# Tuning a minibinder against a Bacteroides gp53-like domain protein

The target was the putative tail fiber protein gp53-like C-terminal domain-containing protein from Bacteroides.

Target sequence, possibly a single domain of the protein: MIQWGYGGGYSGATNYFFSTSFLNTYYSISMCAEYAVTAESVVLCPYINTKATTYFKGGMTYTSGNVVYPTSWKFFWIAIGRWK

Starting minibinder, 94 residues: GVTVVIRVTKDGVETEEDADDDDPDEKRYAKRFAKQAENSAKQILKQFPNATIDVTLVVRKKGTIITAETEYIIKDGGKELVLHNHVLLDLDDN

All structures and binding outcomes here were predicted by a computational model, and none was measured.

1. The first round tested S40A+N85Q, and the resulting design was predicted to bind about as tightly as the starting one. Binder Ala40 kept the serine's contact with target Phe17. On the binder's fifth strand, Asn85 had only grazed the target, whereas the longer glutamine hydrogen-bonded to target Gln3 and Ser19 and rested against Phe18 and Trp77. Burying a polar group costs it its water, which may have offset the new bonds. The starting design remained the baseline.

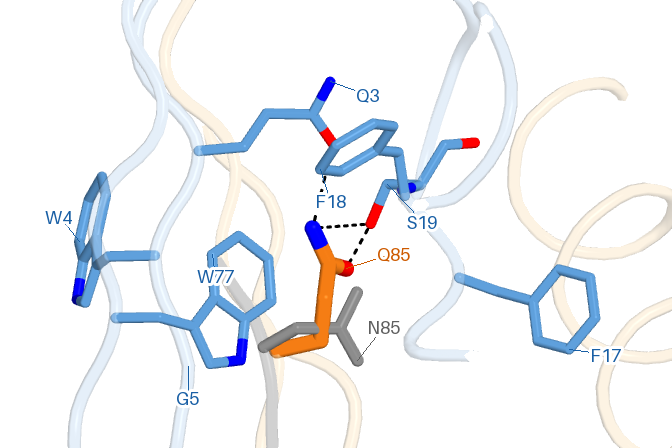
N85Q, with the old side chain in gray, the new one in orange and target residues, including Gln3, Phe18, Ser19 and Trp77, in blue. Dashes in these pictures mark polar contacts in a single prediction; the discussion ignores those that don't recur across predictions.

2. Variant L81V was predicted to be strongly affinity-enhancing. On the fifth strand, Leu81 had touched target Gly9, Tyr10 and Lys74. Valine kept Gly9 and Tyr10 but gave up Lys74, and binder Leu83 gained contact with target Tyr16. Valine is compact and branches at its beta carbon, a shape that favors strands, so it plausibly seated this segment better beside the target loop. L81V entered the baseline.

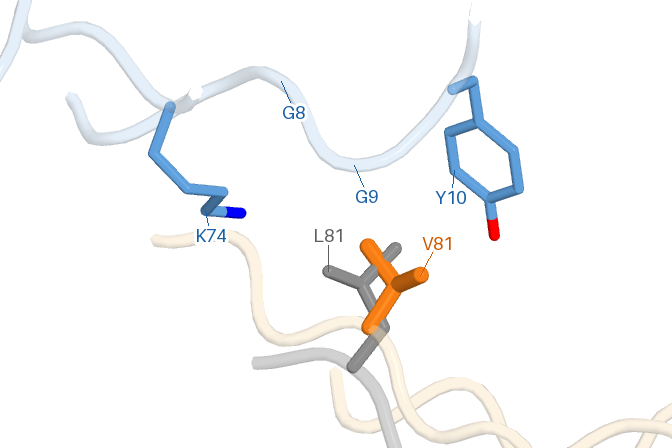
L81V beside target Gly8, Gly9, Tyr10 and Lys74.

3. For H86D+L91F, predicted affinity stayed about level with the baseline. Binder Asp86 retained the histidine's backbone pairing with target Trp4 and added a hydrogen bond to it. In the binder's tail, Phe91 lay against target Trp83 as leucine had. Backbone bonds from binder Asp90 and Asp93 to Trp83 disappeared while others formed, so gains and losses may have cancelled. Neither change was kept.

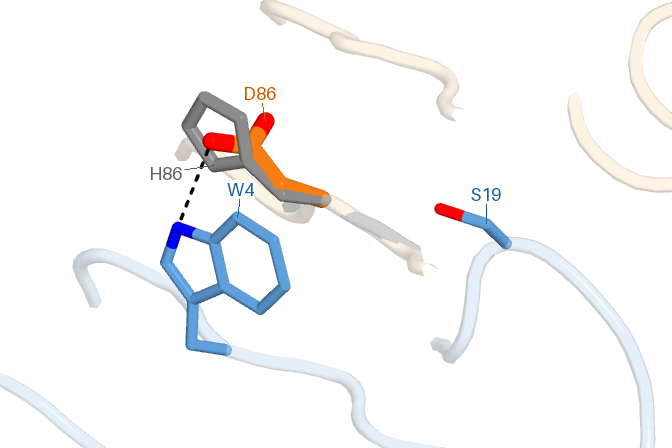
H86D with target Trp4 and Ser19.

4. Given I73T+L89A, the model expected diminished binding. Binder position 73, on the fourth strand, had no lasting target contact with either side chain. Ala89 still reached target Met1 and Trp83, but alanine offers less nonpolar surface than leucine. Thinner packing there, or a fold made less stable by Thr73, could account for the decline. The pair was dropped.

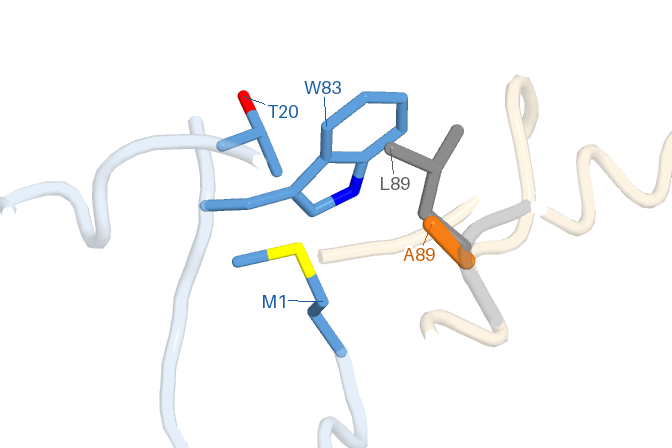
L89A among target Met1, Thr20 and Trp83.

5. This round evaluated Y29L+L83A, which gave a much looser predicted binder than the baseline. In the binder's helix, Leu29 lost the tyrosine's faint contact with target Trp83. Binder Leu83 had nestled against target Gly7 and Tyr16, whereas alanine merely brushed Tyr6, and binder Val81 lost target Gly9. Reduced packing along the strand seemed a likely cause, though the changes were not separated. Both were discarded.

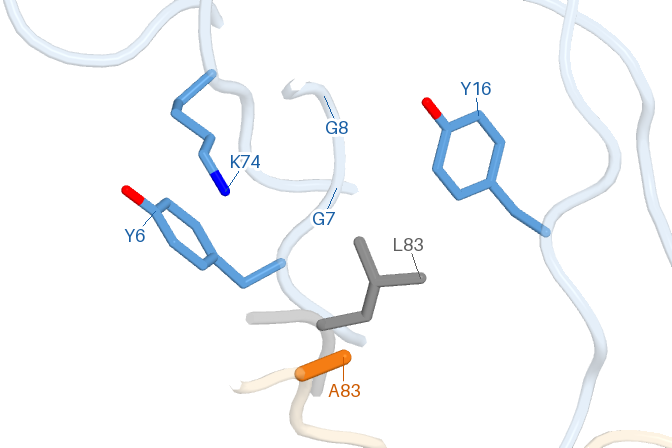
L83A near target Tyr6, Gly7 and Tyr16.

6. Variant S40G+V81I was classed as roughly affinity-preserving in the prediction. Removing the side chain of binder Ser40 left only a trace of contact with target Phe17. Binder Ile81 met target Gly9 and Tyr10 just as valine had. Isoleucine shares valine's beta branch, which supported the idea that this shape suits the position better than leucine's. The baseline kept Ser40 and Val81.

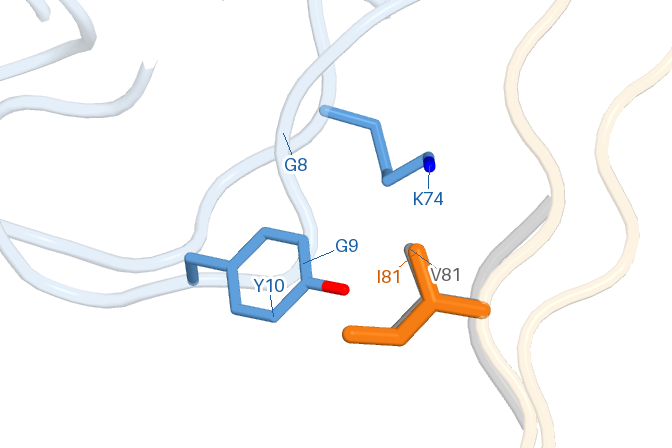
V81I beside target Gly9, Tyr10 and Lys74.

7. For R32Q+D90S, computed affinity fell sharply. Gln32 in the binder's helix hydrogen-bonded to target Thr20, which arginine had only skimmed. However, Ser90 lacked the aspartate's backbone bond to target Trp83, and binder Asp93 and Asn94 lost theirs too. A loosened tail was one possible explanation, and the removal of charged side chains another. Neither change was adopted.

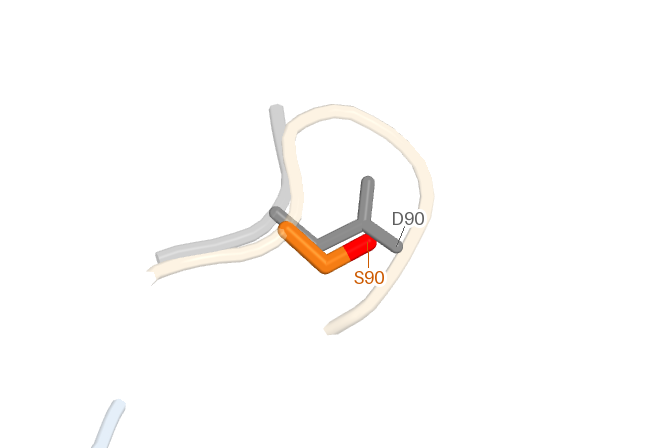
D90S, with no target residue near enough to be drawn.

8. Given Q43L, binding was expected to be essentially unaltered. Leucine took over the glutamine's contact from the binder's helix to target Phe17, and binder Ile44 joined in, while binder Leu91 lost its contact with target Trp83. A greasier partner for the aromatic ring apparently offered no net advantage, and Gln43 stayed.

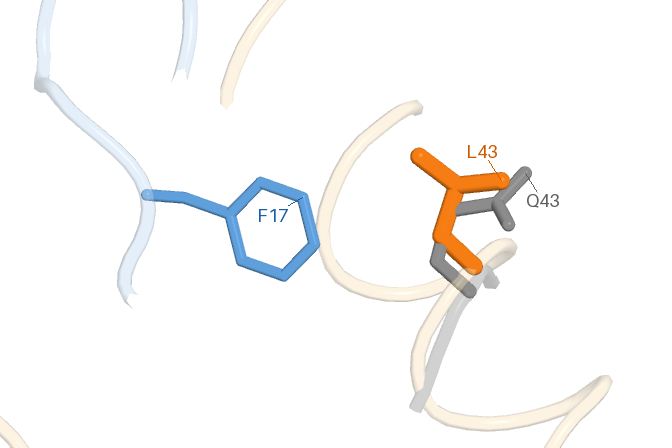
Q43L next to target Phe17.

9. The pair under test was R32L+L91F, and the result was a far weaker binder in the model. Leu32 remained marginal to target Thr20, and Phe91 preserved the contacts with target Trp83 and Lys84. Elsewhere, hydrogen bonds vanished from binder Gln36, Val82 and Asn94 to target Phe18, Lys74 and Trp83, respectively. Because L91F had been tolerated in round 3, suspicion fell on the loss of Arg32, though its direct contacts did not explain why. The baseline stood.

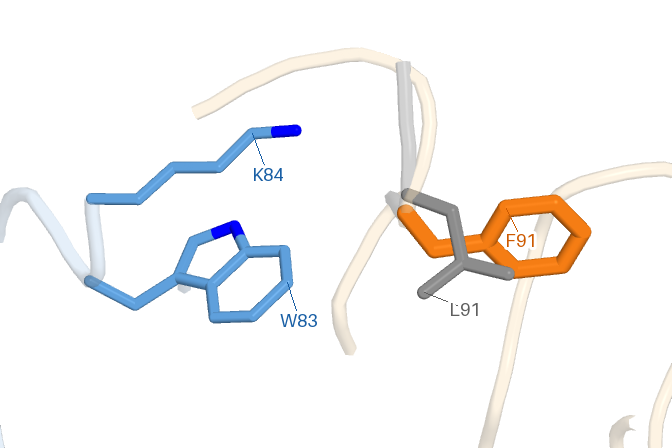
L91F with target Trp83 and Lys84.

10. Variant L88M was modelled as broadly affinity-preserving. Like leucine, binder Met88 paired its backbone with target Ile2 and leaned on Trp4, with some reshuffling of contacts elsewhere. A flexible nonpolar side chain of similar size seemed able to do the same job. Leu88 was retained.

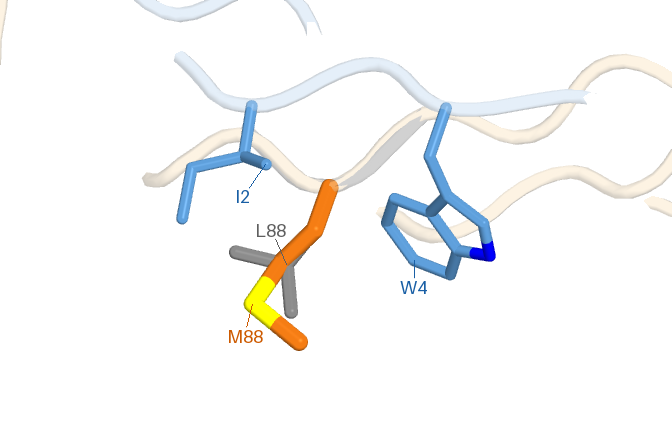
L88M alongside target Ile2 and Trp4.

11. For F48L+L83K, predicted affinity dropped below the baseline. Leu48, in a binder loop, maintained contact with target Tyr10. Binder Lys83 kept target Tyr16, traded Gly7 for Tyr10 and hydrogen-bonded to the backbone of Asn15, while binder Val82 lost its bond to target Lys74. Together with round 5, this hinted that position 83 prefers nonpolar bulk, although Leu48 could have contributed. Both changes were left behind.

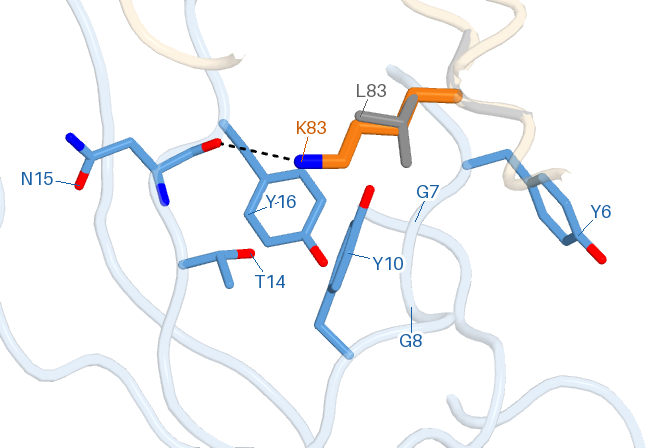
L83K among target Gly7, Tyr10, Asn15 and Tyr16.

12. Given V87Q+L88I, the model anticipated greatly diminished binding. Binder Gln87 held the valine's contacts with target Met1, Gln3 and Ser19 and added hydrogen bonds to Thr20, while Ile88 reproduced the leucine's contacts. Yet binder Phe33 lost target Thr20, and binder Asp90 and Leu91 lost contacts with target Trp83. The longer polar side chain may have displaced its neighbors. The pair was rejected.

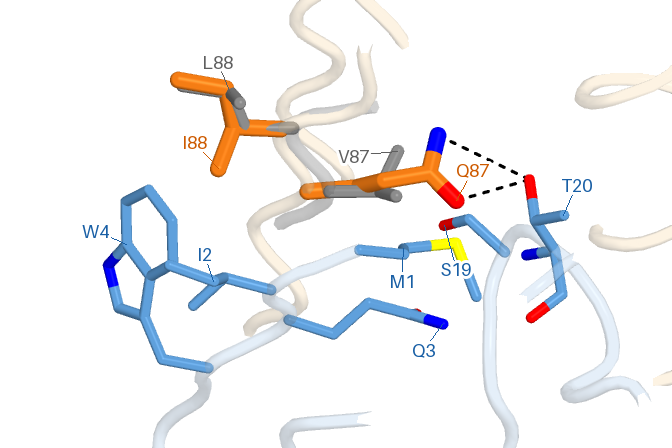
V87Q+L88I with target Met1, Gln3, Trp4, Ser19 and Thr20.

13. Next came Y29L+N94D, which yielded a looser predicted binder. Leu29 again lacked the light touch on target Trp83. At the binder's end, Asn94 had paired its backbone with Trp83 and lain against target Lys84, but aspartate only brushed Arg82 and Lys84. Binder Asp93 also lost its bond to Trp83. A negative charge near these basic target residues apparently did not make up for the losses, and neither change was kept.

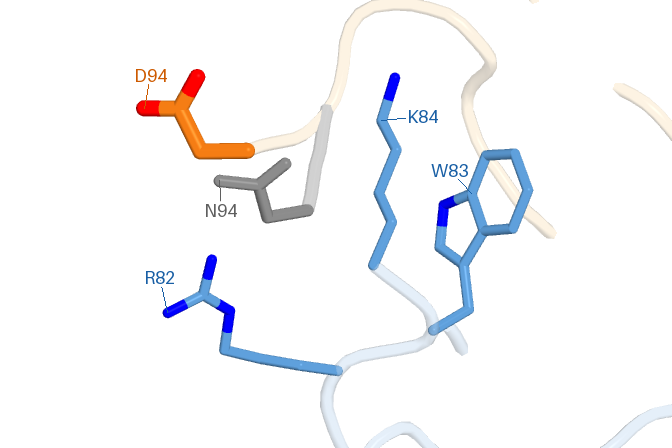
N94D near target Arg82, Trp83 and Lys84.

14. Variant V81Q+L89F was predicted to be affinity-lowering. Binder Gln81 made only glancing contacts where valine had sat against target Gly9 and Tyr10, and binder Leu83 lost target Tyr16, undoing a gain from round 2. Binder Phe89 still met target Met1 and Trp83. The contacts pointed toward the loss of the compact nonpolar residue at 81, without clearing Phe89. The baseline was unchanged.

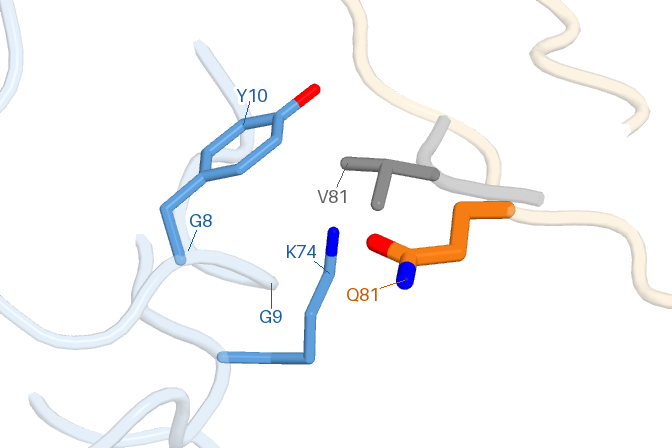
V81Q beside target Gly8, Gly9, Tyr10 and Lys74.

15. For Q36N+H84V, computed affinity rose. In the binder's helix, Gln36 had hydrogen-bonded to the backbones of target Phe18 and Thr54, and the shorter asparagine bonded to that of Ser19 instead. Binder Val84 preserved the histidine's backbone pairing and packing with target Tyr6. Valine's preference for strands or the relocated hydrogen bond could have helped, but neither was tested alone. Both changes joined L81V in the baseline.

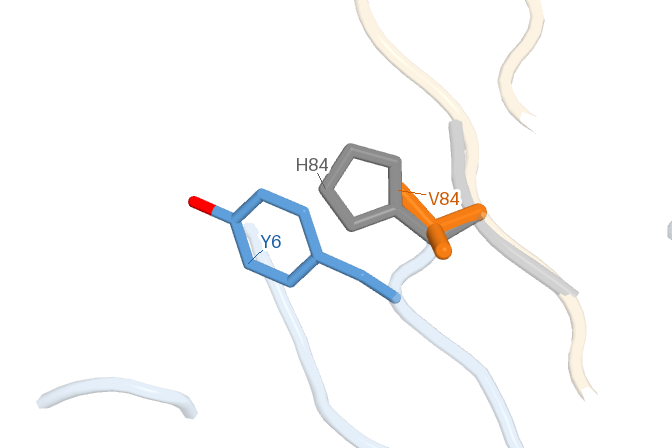
H84V next to target Tyr6.

16. Given V87F+L88Y, binding was expected to be much diminished. Both aromatic residues kept the earlier contacts, with binder Phe87 also reaching target Thr20 and Tyr88 resting against target Ile2. Meanwhile, binder Asp90 and Asp93 lost backbone bonds to target Trp83, and binder Leu91 lost its bond to Lys84. Extra bulk on the strand may have pushed the tail out of place. The pair was discarded.

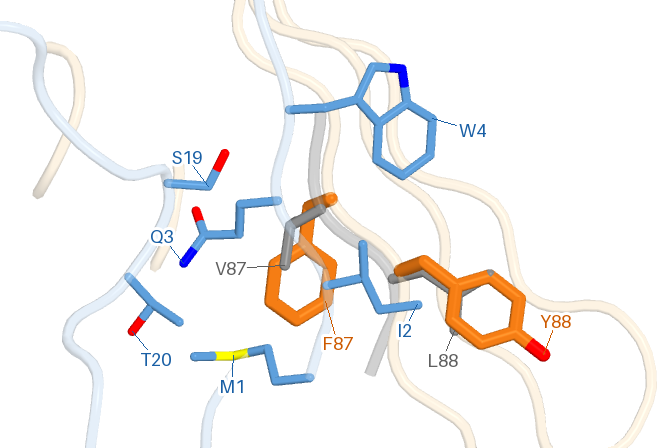
V87F+L88Y with target Met1, Ile2, Trp4 and Thr20.

17. With F48N+K79R under evaluation, the design was predicted to bind about as tightly as the baseline. Binder Asn48 largely surrendered the phenylalanine's contact with target Tyr10, suggesting that this contact was dispensable. On the fifth strand, Arg79 retained both the lysine's positive charge and its hydrogen bond to the backbone of target Gly9. Neither change was carried forward.

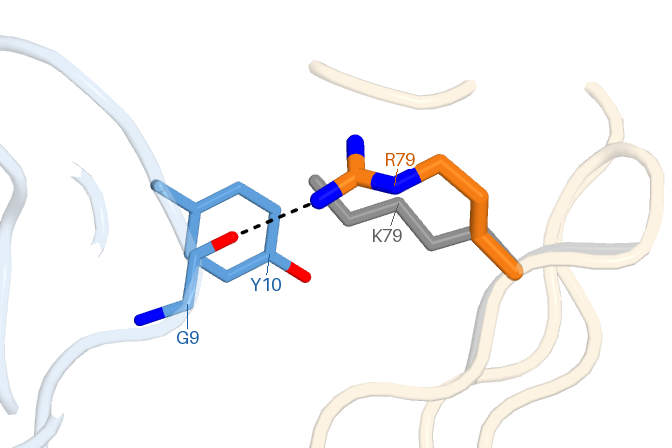
K79R near target Gly9 and Tyr10.

18. Variant H86L+V87T was modelled as affinity-lowering. Binder Leu86 kept the backbone pairing and packing with target Trp4. Binder Thr87 still touched target Met1 and Gln3 and hydrogen-bonded to the latter, but lost Ser19. Threonine resembles valine in shape, so its polarity may have been unwelcome, though Leu86 could also have been responsible. Both were dropped.

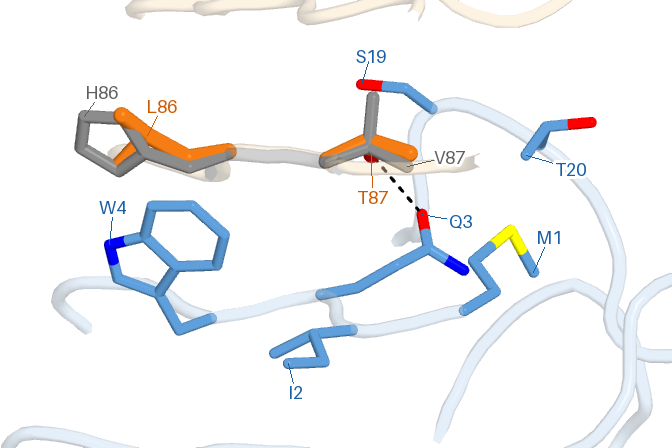
H86L+V87T among target Met1, Gln3, Trp4 and Ser19.

The best design overall carried Q36N+L81V+H84V. It was predicted to bind far better than the start, and its interface was modelled with confidence.

Final sequence: GVTVVIRVTKDGVETEEDADDDDPDEKRYAKRFAKNAENSAKQILKQFPNATIDVTLVVRKKGTIITAETEYIIKDGGKEVVLVNHVLLDLDDN

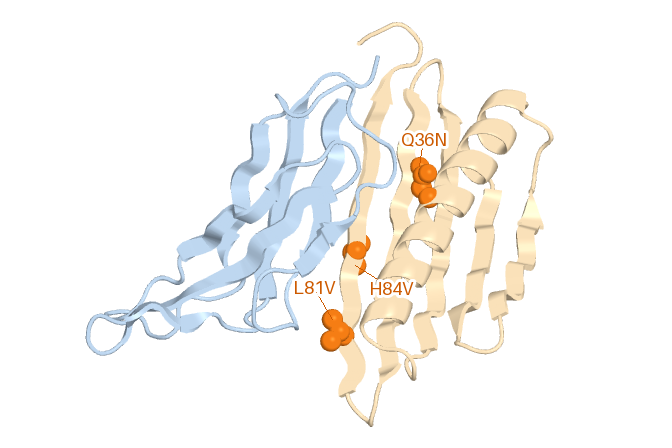
The final complex, with the target in pale blue, the binder in pale orange and the side chains changed by Q36N+L81V+H84V as orange spheres.

Against this target, the predictions favored a binder strand that paired backbone to backbone, with binder positions 84, 86 and 88 facing target Tyr6, Trp4 and Ile2. The clearest preference was for a beta-branched nonpolar residue at binder position 81, against target Gly9 and Tyr10. Position 88 accepted leucine or methionine. Paired changes suggested, less firmly, leucine at 83 and 89, valine at 87, and valine at 84 combined with asparagine at 36 in the helix.

The predictions also favored keeping binder Tyr29 and Arg32, along with a tail that lay against target Trp83 and Lys84. Every variant that lost the backbone pairing of binder Asn94 with Trp83 fared worse. Binder positions 40, 43 and 48 appeared more forgiving.

The changes to avoid, each seen only within a pair, were alanine or lysine at binder position 83, glutamine at 81, and polar or bulky residues at 87. Added hydrogen bonds were no guarantee of better predicted binding, which seemed to depend more on side chains that fitted without disturbing the strand or the tail.